Fitting a nanobody to a charged and hydrophobic site on IF5A

A surface that mixes charged and hydrophobic side chains poses a double problem. A binder must cover the nonpolar parts while supplying partners for the charges that it shields from water. The site studied here was of this kind, and lay on a Rachicladosporium protein containing the C-terminal domain of translation elongation factor IF5A. Every structure and every effect on binding described below came from computation, not experiment.

Target sequence: MADEAQPVDRKRELQLSTLKDDGTLVLLNPDGSTYDDLKLPDNDTGKRIKKLYDLGHIFNVVVQTDDNGKDEVVDVVGTS

Starting nanobody: QVQLVESGGGLVQAGGSLRLSCAASGITSLIYAEAWYRQDPGKQRALVARIDFEGSTYYDDSVKGRFTISRDNAKNTVHLQMNSLKPEDTAVYYCNAELFLSDEDYWGQGTQVTVSS

Here is the predicted structure of the unmutated complex.
């Protein structure tokens, strides 16, 4: 299913499959394919992702697409 | 999931000290940061001091040098040492826990601090 952005925001929640040693986030698209273009951000959100991953939690990463089509990691939320 | 119990508030004269404590229970490994907020009547809660899971601290400018936030990991307790208290510090103080998941925060019930001149 195409990610239909919120009316003013293009946000989608993708489950983190793997955090690679080089900081690459391997995310799962709804169709089962992987999306691995993004790195662990060097900010508060990145600290949350790293810790949750190391603890073995299952969670979603919130990806926001800006007006230029550039994706950014902006949040981390539960899967429910 | 996380419960917070505050203690240590009360009445003190200006120039005095109080030590607030916030004991956390439940799934405390999910706590990303803990903080003290204050609330004046009719106003929104304002951040006073914050300590994250790595020990990094933040202080509002009005309390820098007078208040110290610290955490005792063995007891799952966060403290706010409040020195050189002023009447302007009078407020209800709330303990807050931010979780690693950003879906919600947890709050204590609040403790009154009253500084008399």
């Amino acid at each position: 299913m195409a990610d239909e952005a919120q009316p003013v925001d293009r946000k989608r929640e993708l489950q983190l499959s793997t955090l690679k040693d080089d900081g690459t986030l391997v995310l799962l698209n709804p169709d089962g394919s992987t999306y691995d273009d993004l790195k662990l951000p060097d900010n508060d959100t990145g600290k949350r992702i790293k810790k949750l991953y190391d603890l073995g939690h299952i969670f979603n990463v919130v990806v926001q697409t800006d007006d230029n089509g550039k994706d950014e990691v902006v949040d981390v939320v539960g899967t429910s | 999931q996380v419960q917070l119990v505050e203690s240590g508030g009360g009445l003190v004269q200006a120039g005095g000290s109080l030590r607030l404590s916030c004991a956390a229970s439940g799934i405390t490994s999910l706590i990303y940061a803990e903080a003290w907020y204050r609330q004046d009547p009719g106003k929104q809660r304002a951040l006073v001091a914050r300590i994250d899971f790595e020990g990094s601290t933040y202080y509002d400018d009005s309390v820098k040098g007078r208040f110290t936030i610290s955490r005792d990991n063995a007891k799952n307790t966060v403290h706010l040492q409040m020195n050189s208290l002023k009447p302007e510090d009078t407020a209800v103080y709330y303990c807050n826990a931010e979780l690693f998941l950003s879906d919600e925060d947890y709050w204590g019930q609040g403790t009154q601090v009253t500084v008399s001149s």

Residues are numbered sequentially along each chain, not by an antibody scheme. On the target, a helix carried Asp44, Lys47, Arg48, Lys51 and Leu52, with His57 in a nearby loop and Asp75, Val76 and Val77 in a strand leading to Gly78. The starting nanobody met the helix with all three CDR loops and the strand with CDR3. Each step mutated the parent, the best design up to that point, and was compared with it.

Step 1. S102R, in CDR3, was predicted to be neutral. Ser102 had hydrogen-bonded to the target's Asp75 and Val76. Arginine kept the backbone bond to Val76 and lay against Asp75, but brought its positive charge near the target's Arg48. Elsewhere, the binder's Arg50 gained a salt bridge to the target's Asp44, while its Leu101 left the target's Leu52. These changes may have cancelled, and the parent was retained.

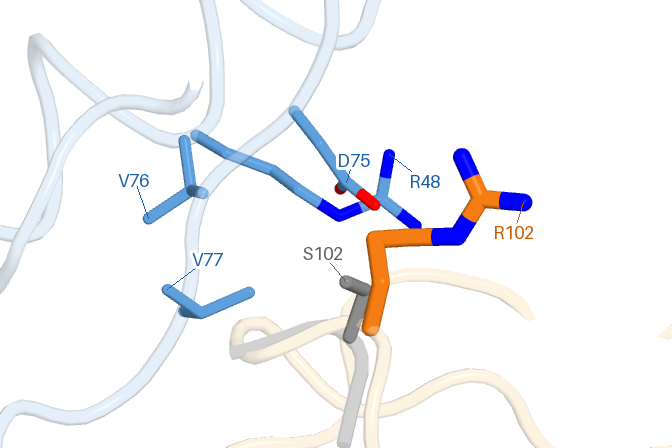
S102R near the target's Arg48, Asp75 and Val76, with the old side chain gray, the new one orange and target residues blue. Here and below, any dashes link polar atoms that lie close in one sampled model; some don't hold up in repeat predictions, and the text doesn't count them.

Step 2. E98H, also in CDR3, gave a predicted loss. Glu98 had formed a salt bridge with the target's Arg48, which a mostly uncharged histidine could not replace. The variant could not be placed reliably on the target, suggesting that the charge pair mattered. Glu98 stayed.

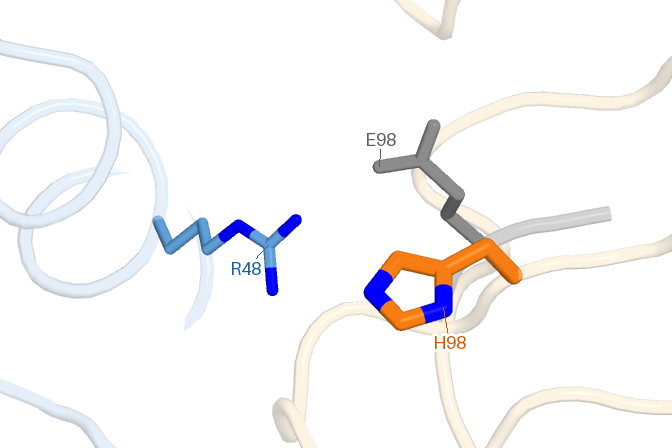
E98H beside the target's Arg48.

Step 3. Y32F, in CDR1, was predicted to be beneficial. Removing the hydroxyl cost a hydrogen bond to the target's Asp44, but the ring still rested against Asp44 and Arg48 and now reached Lys47. The binder's Arg50 also paired with Asp44, so the acid may have exchanged a neutral partner for a charged one, although that pairing had brought no net gain in step 1. This variant became the parent.

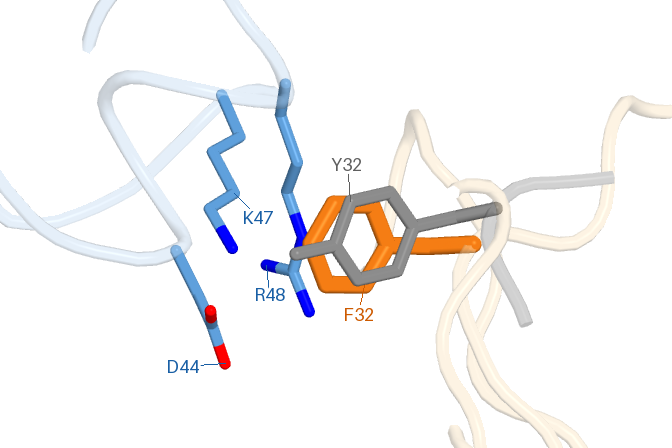
Y32F among the target's Asp44, Lys47 and Arg48.

Step 4. S102N left the score about level. In this parent, Ser102 held the target's Val76 through a backbone-to-backbone hydrogen bond, which needs no particular side chain. Asparagine preserved it and added nothing, so it was not adopted.

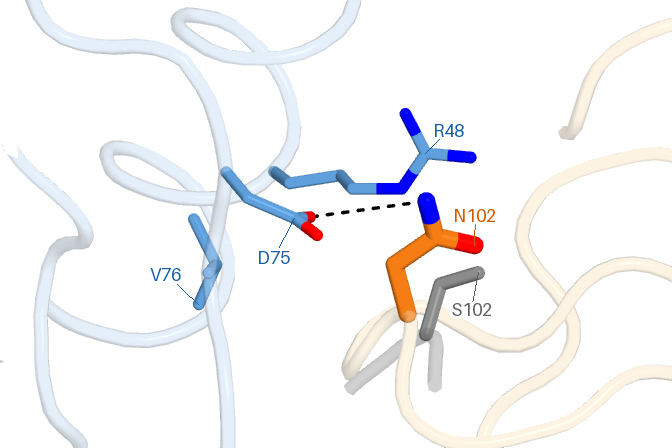
S102N near the target's Arg48, Asp75 and Val76.

Step 5. R50S, in CDR2, made the nanobody much less likely to bind, by the model. Serine was short and uncharged, unable to reproduce the salt bridge from Arg50 to the target's Asp44, and the binding position became uncertain. With the hydroxyl at binder position 32 already gone, Asp44 had probably lost its main partner. Arg50 was kept.

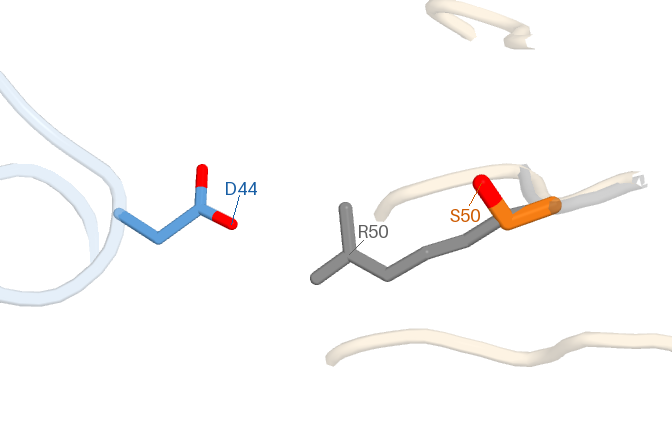
R50S near the target's Asp44, with the variant superimposed on the parent's pose.

Step 6. L99G+L101Y, both in CDR3, produced a predicted gain. Leu99 had only grazed the target's Arg48, whereas Gly99 and the neighboring Phe100 now both formed backbone hydrogen bonds to it. Tyr101 kept leucine's contacts with the target's Leu52, Val76, Val77 and Gly78, extended to Phe59, and hydrogen-bonded to His57. Glycine may have let the loop settle while tyrosine filled a hydrophobic patch with a polar edge, but this step could not separate their contributions. Both were carried forward.

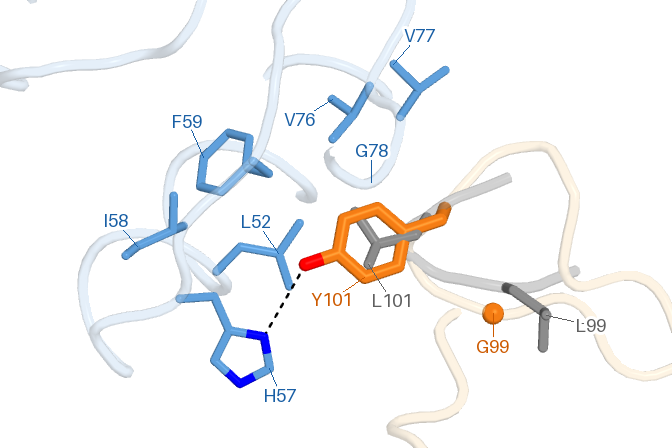
L99G+L101Y, with the target's Leu52, His57, Phe59, Val76 and Val77.

Step 7. F53K+Y101S was predicted to be strongly deleterious, and no dependable complex emerged. In CDR2, Phe53 had leaned on the target's Lys47 and Lys51, where another lysine would probably be repelled. Serine at binder position 101 was too small to cover the patch that tyrosine had occupied. Either mutation could have been responsible, and both were discarded.

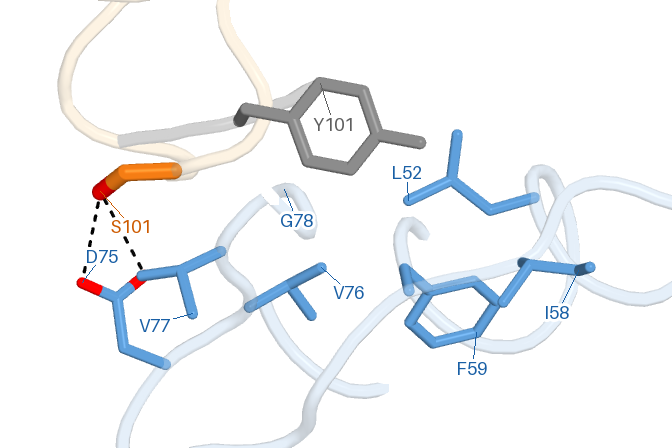
Y101S near the target's Leu52, Phe59, Val76 and Val77.

Step 8. S102R, made on the current parent, was superior by the score. Arginine gave up serine's hydrogen bond to the target's Asp75 but kept the backbone bond to Val76, lay along Asp75 and Val77, and formed a salt bridge with Glu13. The binder's Tyr101 lost touch with the target's Phe59. In step 1 the same side chain had approached a like charge, so the intervening mutations had apparently redirected it toward an opposite one. This variant became the parent.

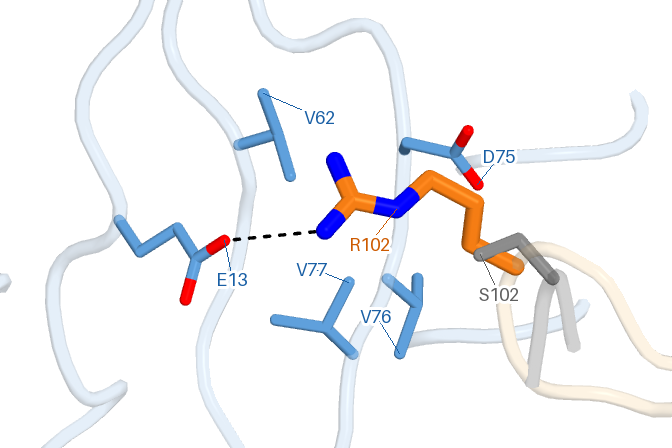
S102R with the target's Glu13, Val62, Asp75, Val76 and Val77.

Step 9. F100I, in CDR3, was inferior by the score. Like phenylalanine, isoleucine touched the target's Arg48, Lys51 and Leu52 and kept the backbone bond to Arg48. Despite new contacts from the binder's Leu30 and Glu54, its Tyr101 lost the bond to the target's His57, and its Arg102 lost those to Glu13 and Val76. Replacing a flat ring with a branched side chain may have shifted the rest of the loop. Phe100 stayed.

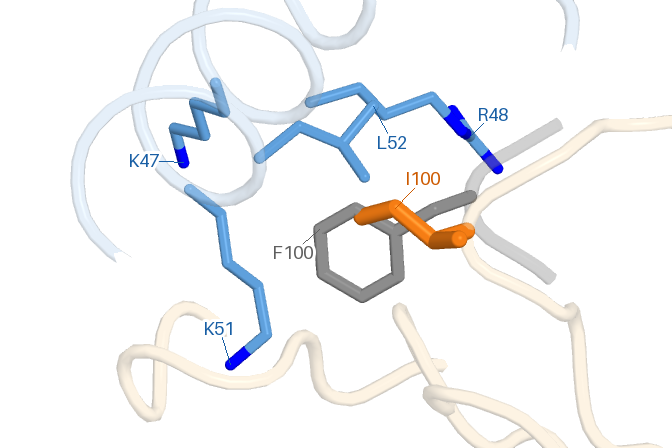
F100I against the target's Lys47, Arg48, Lys51 and Leu52.

Step 10. F100L+Y101L brought a large predicted loss. Leu100 kept the backbone bond to the target's Arg48 but no longer lay against that residue, and Leu101 lost the target's Leu52 and His57. The binder's Arg102 traded the target's Glu13 for Asp75 and let go of Val76 and Val77. Hydrophobicity alone seemed unable to replace the two rings, and the pair was rejected.

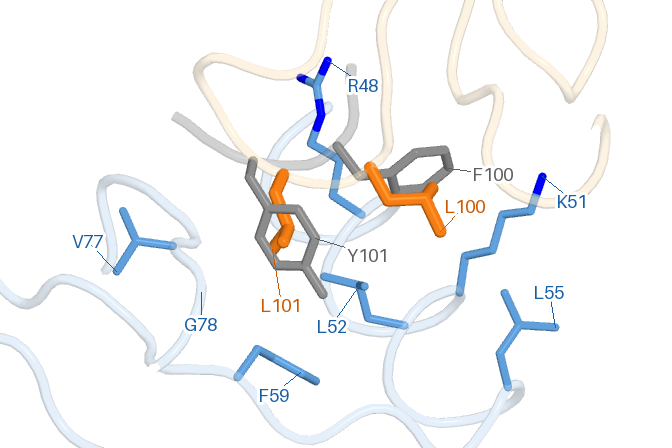
F100L+Y101L near the target's Arg48, Lys51, Leu52 and Val77.

Step 11. G99R was far inferior by the score and was dropped. The backbone bond to the target's Arg48 survived, but the new side chain found no partner. The binder's Tyr101 regained the target's Phe59, while its Arg102 lost Glu13, Val76 and Val77. The cost therefore seemed to arise indirectly, through the shape of the loop.

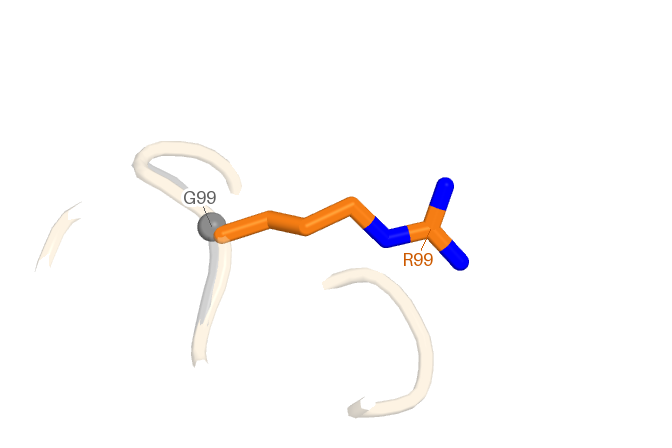
G99R, with no target residue close enough to be drawn.

Step 12. With F32D, the model judged binding much less likely and could not settle on a pose. Phe32 had covered the target's Asp44, Lys47 and Arg48. Although two of these were basic, aspartate removed the broad ring and would have placed a negative charge near Asp44. The parent stood.

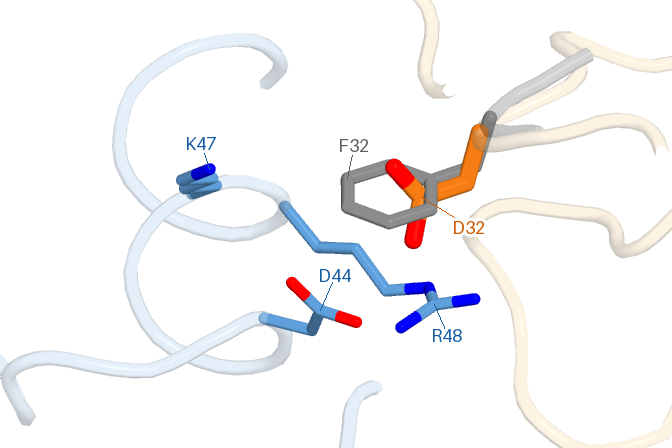
F32D superimposed on the parent's pose, near the target's Asp44, Lys47 and Arg48.

Step 13. F53V+F100P caused a steep predicted loss. Val53 only brushed the target's Lys51, where phenylalanine had rested. Pro100 kept the backbone bond to the target's Arg48 but gave up the ring's contacts with Arg48, Lys51 and Leu52. The binder's Arg102 again moved from the target's Glu13 to Asp75. Both mutations reduced coverage of the helix, so neither could be blamed alone, and neither was kept.

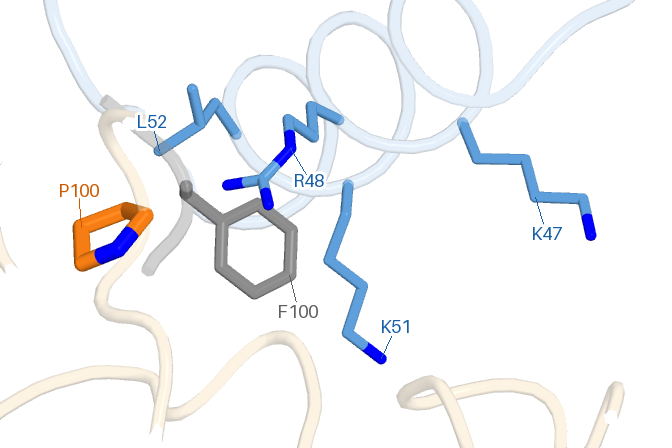
F100P facing the target's Lys47, Arg48, Lys51 and Leu52.

Step 14. Y101K was predicted to be highly deleterious. Lysine still reached the target's Leu52, Val76 and Val77 but lost Gly78 and the bond to His57, and the binder's Phe100 lost its backbone bond to the target's Arg48. A flexible, charged side chain probably suited this largely nonpolar patch poorly. Tyr101 was retained.

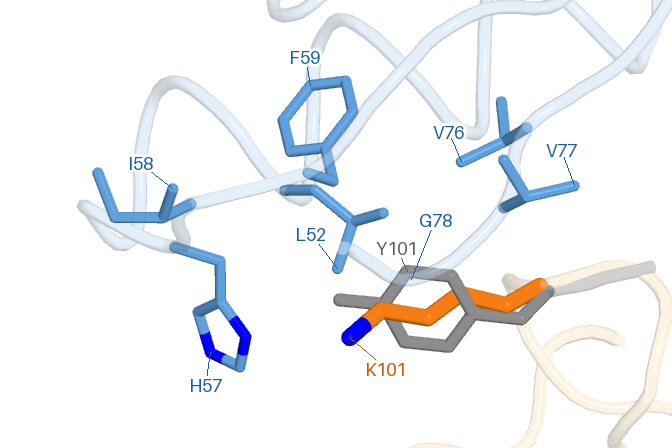
Y101K among the target's Leu52, His57, Val76, Val77 and Gly78.

Step 15. Y101L alone gave a predicted loss and was not adopted. Leucine held the target's Val76 and Val77 but lost Leu52, Gly78 and the bond to His57. Reversing this part of step 6 supported a contribution from tyrosine itself. The loss was milder than in step 10, implying that F100L had added a cost of its own there.

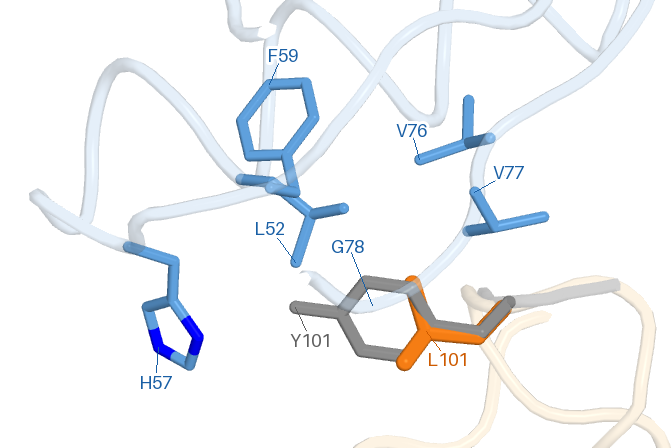
Y101L near the target's Leu52, His57, Val76 and Val77.

Step 16. G99I left the nanobody far less likely to bind, by the model. As with arginine, the backbone bond to the target's Arg48 persisted while the binder's Arg102 lost the target's Glu13 and Val77. Two chemically different side chains had similar effects, suggesting that this loop depended on glycine's small size or backbone freedom. Gly99 stayed.

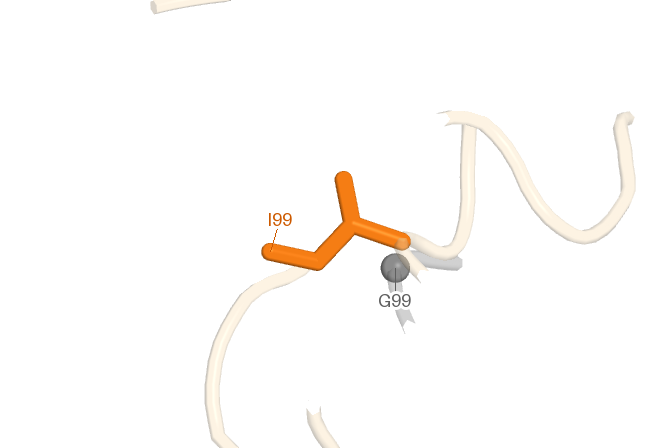
G99I, with no target residue near enough to be shown.

Step 17. F32L incurred a large predicted loss, with no trustworthy placement on the target. Leucine introduced no charge, so repulsion could not account for both this result and that of F32D. More probably, a flat aromatic ring was needed to span the target's Asp44, Lys47 and Arg48. The parent was unchanged.

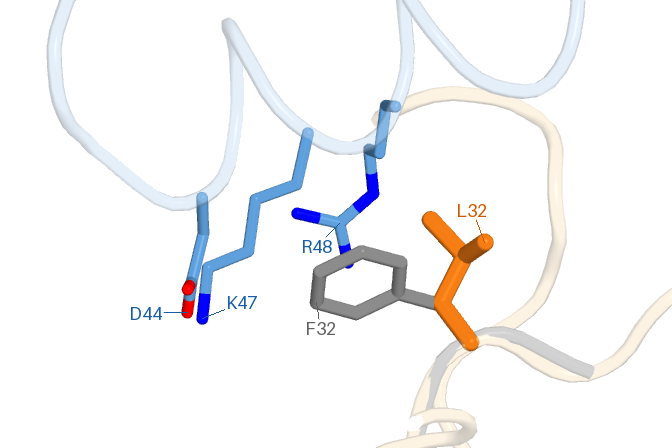
F32L superimposed on the parent's pose, beside the target's Asp44, Lys47 and Arg48.

The best design was that of step 8, carrying Y32F+L99G+L101Y+S102R. It was far superior to the starting nanobody by the score, and its interface was predicted with confidence.

Final nanobody: QVQLVESGGGLVQAGGSLRLSCAASGITSLIFAEAWYRQDPGKQRALVARIDFEGSTYYDDSVKGRFTISRDNAKNTVHLQMNSLKPEDTAVYYCNAEGFYRDEDYWGQGTQVTVSS

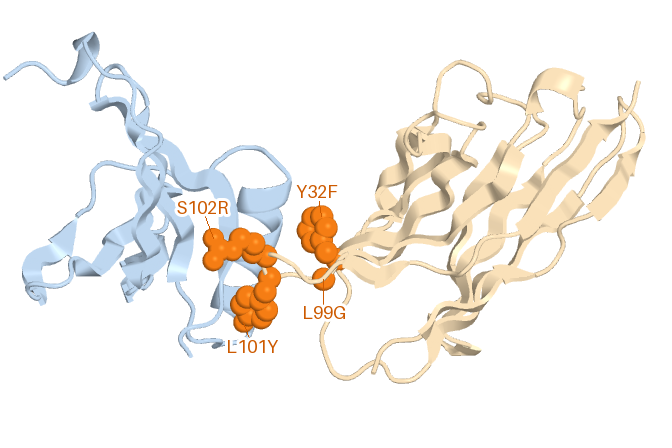
The final complex, with the target pale blue, the binder pale orange and the side chains that differ from the start as orange spheres.

For this target, the predictions favored aromatic rings supported by matched charges. Phenylalanines at binder positions 32 and 100 covered the target helix from Asp44 to Leu52, and tyrosine at 101 covered Leu52 and the Val76 to Gly78 stretch while bonding to His57. The binder's Arg50 and Glu98 answered the target's Asp44 and Arg48, and arginine at 102 helped when it could reach the target's Glu13. Glycine was preferred at binder position 99, apparently for the loop shape it allowed. The binder's Phe53 rested on the target's Lys51, and its Asp52 and Glu54 paired with Lys47, but none of the three was tested alone. The predictions argued against replacing the rings at 32, 100 or 101 with aliphatic or charged side chains, removing the charge at 50 or 98, and adding bulk at 99.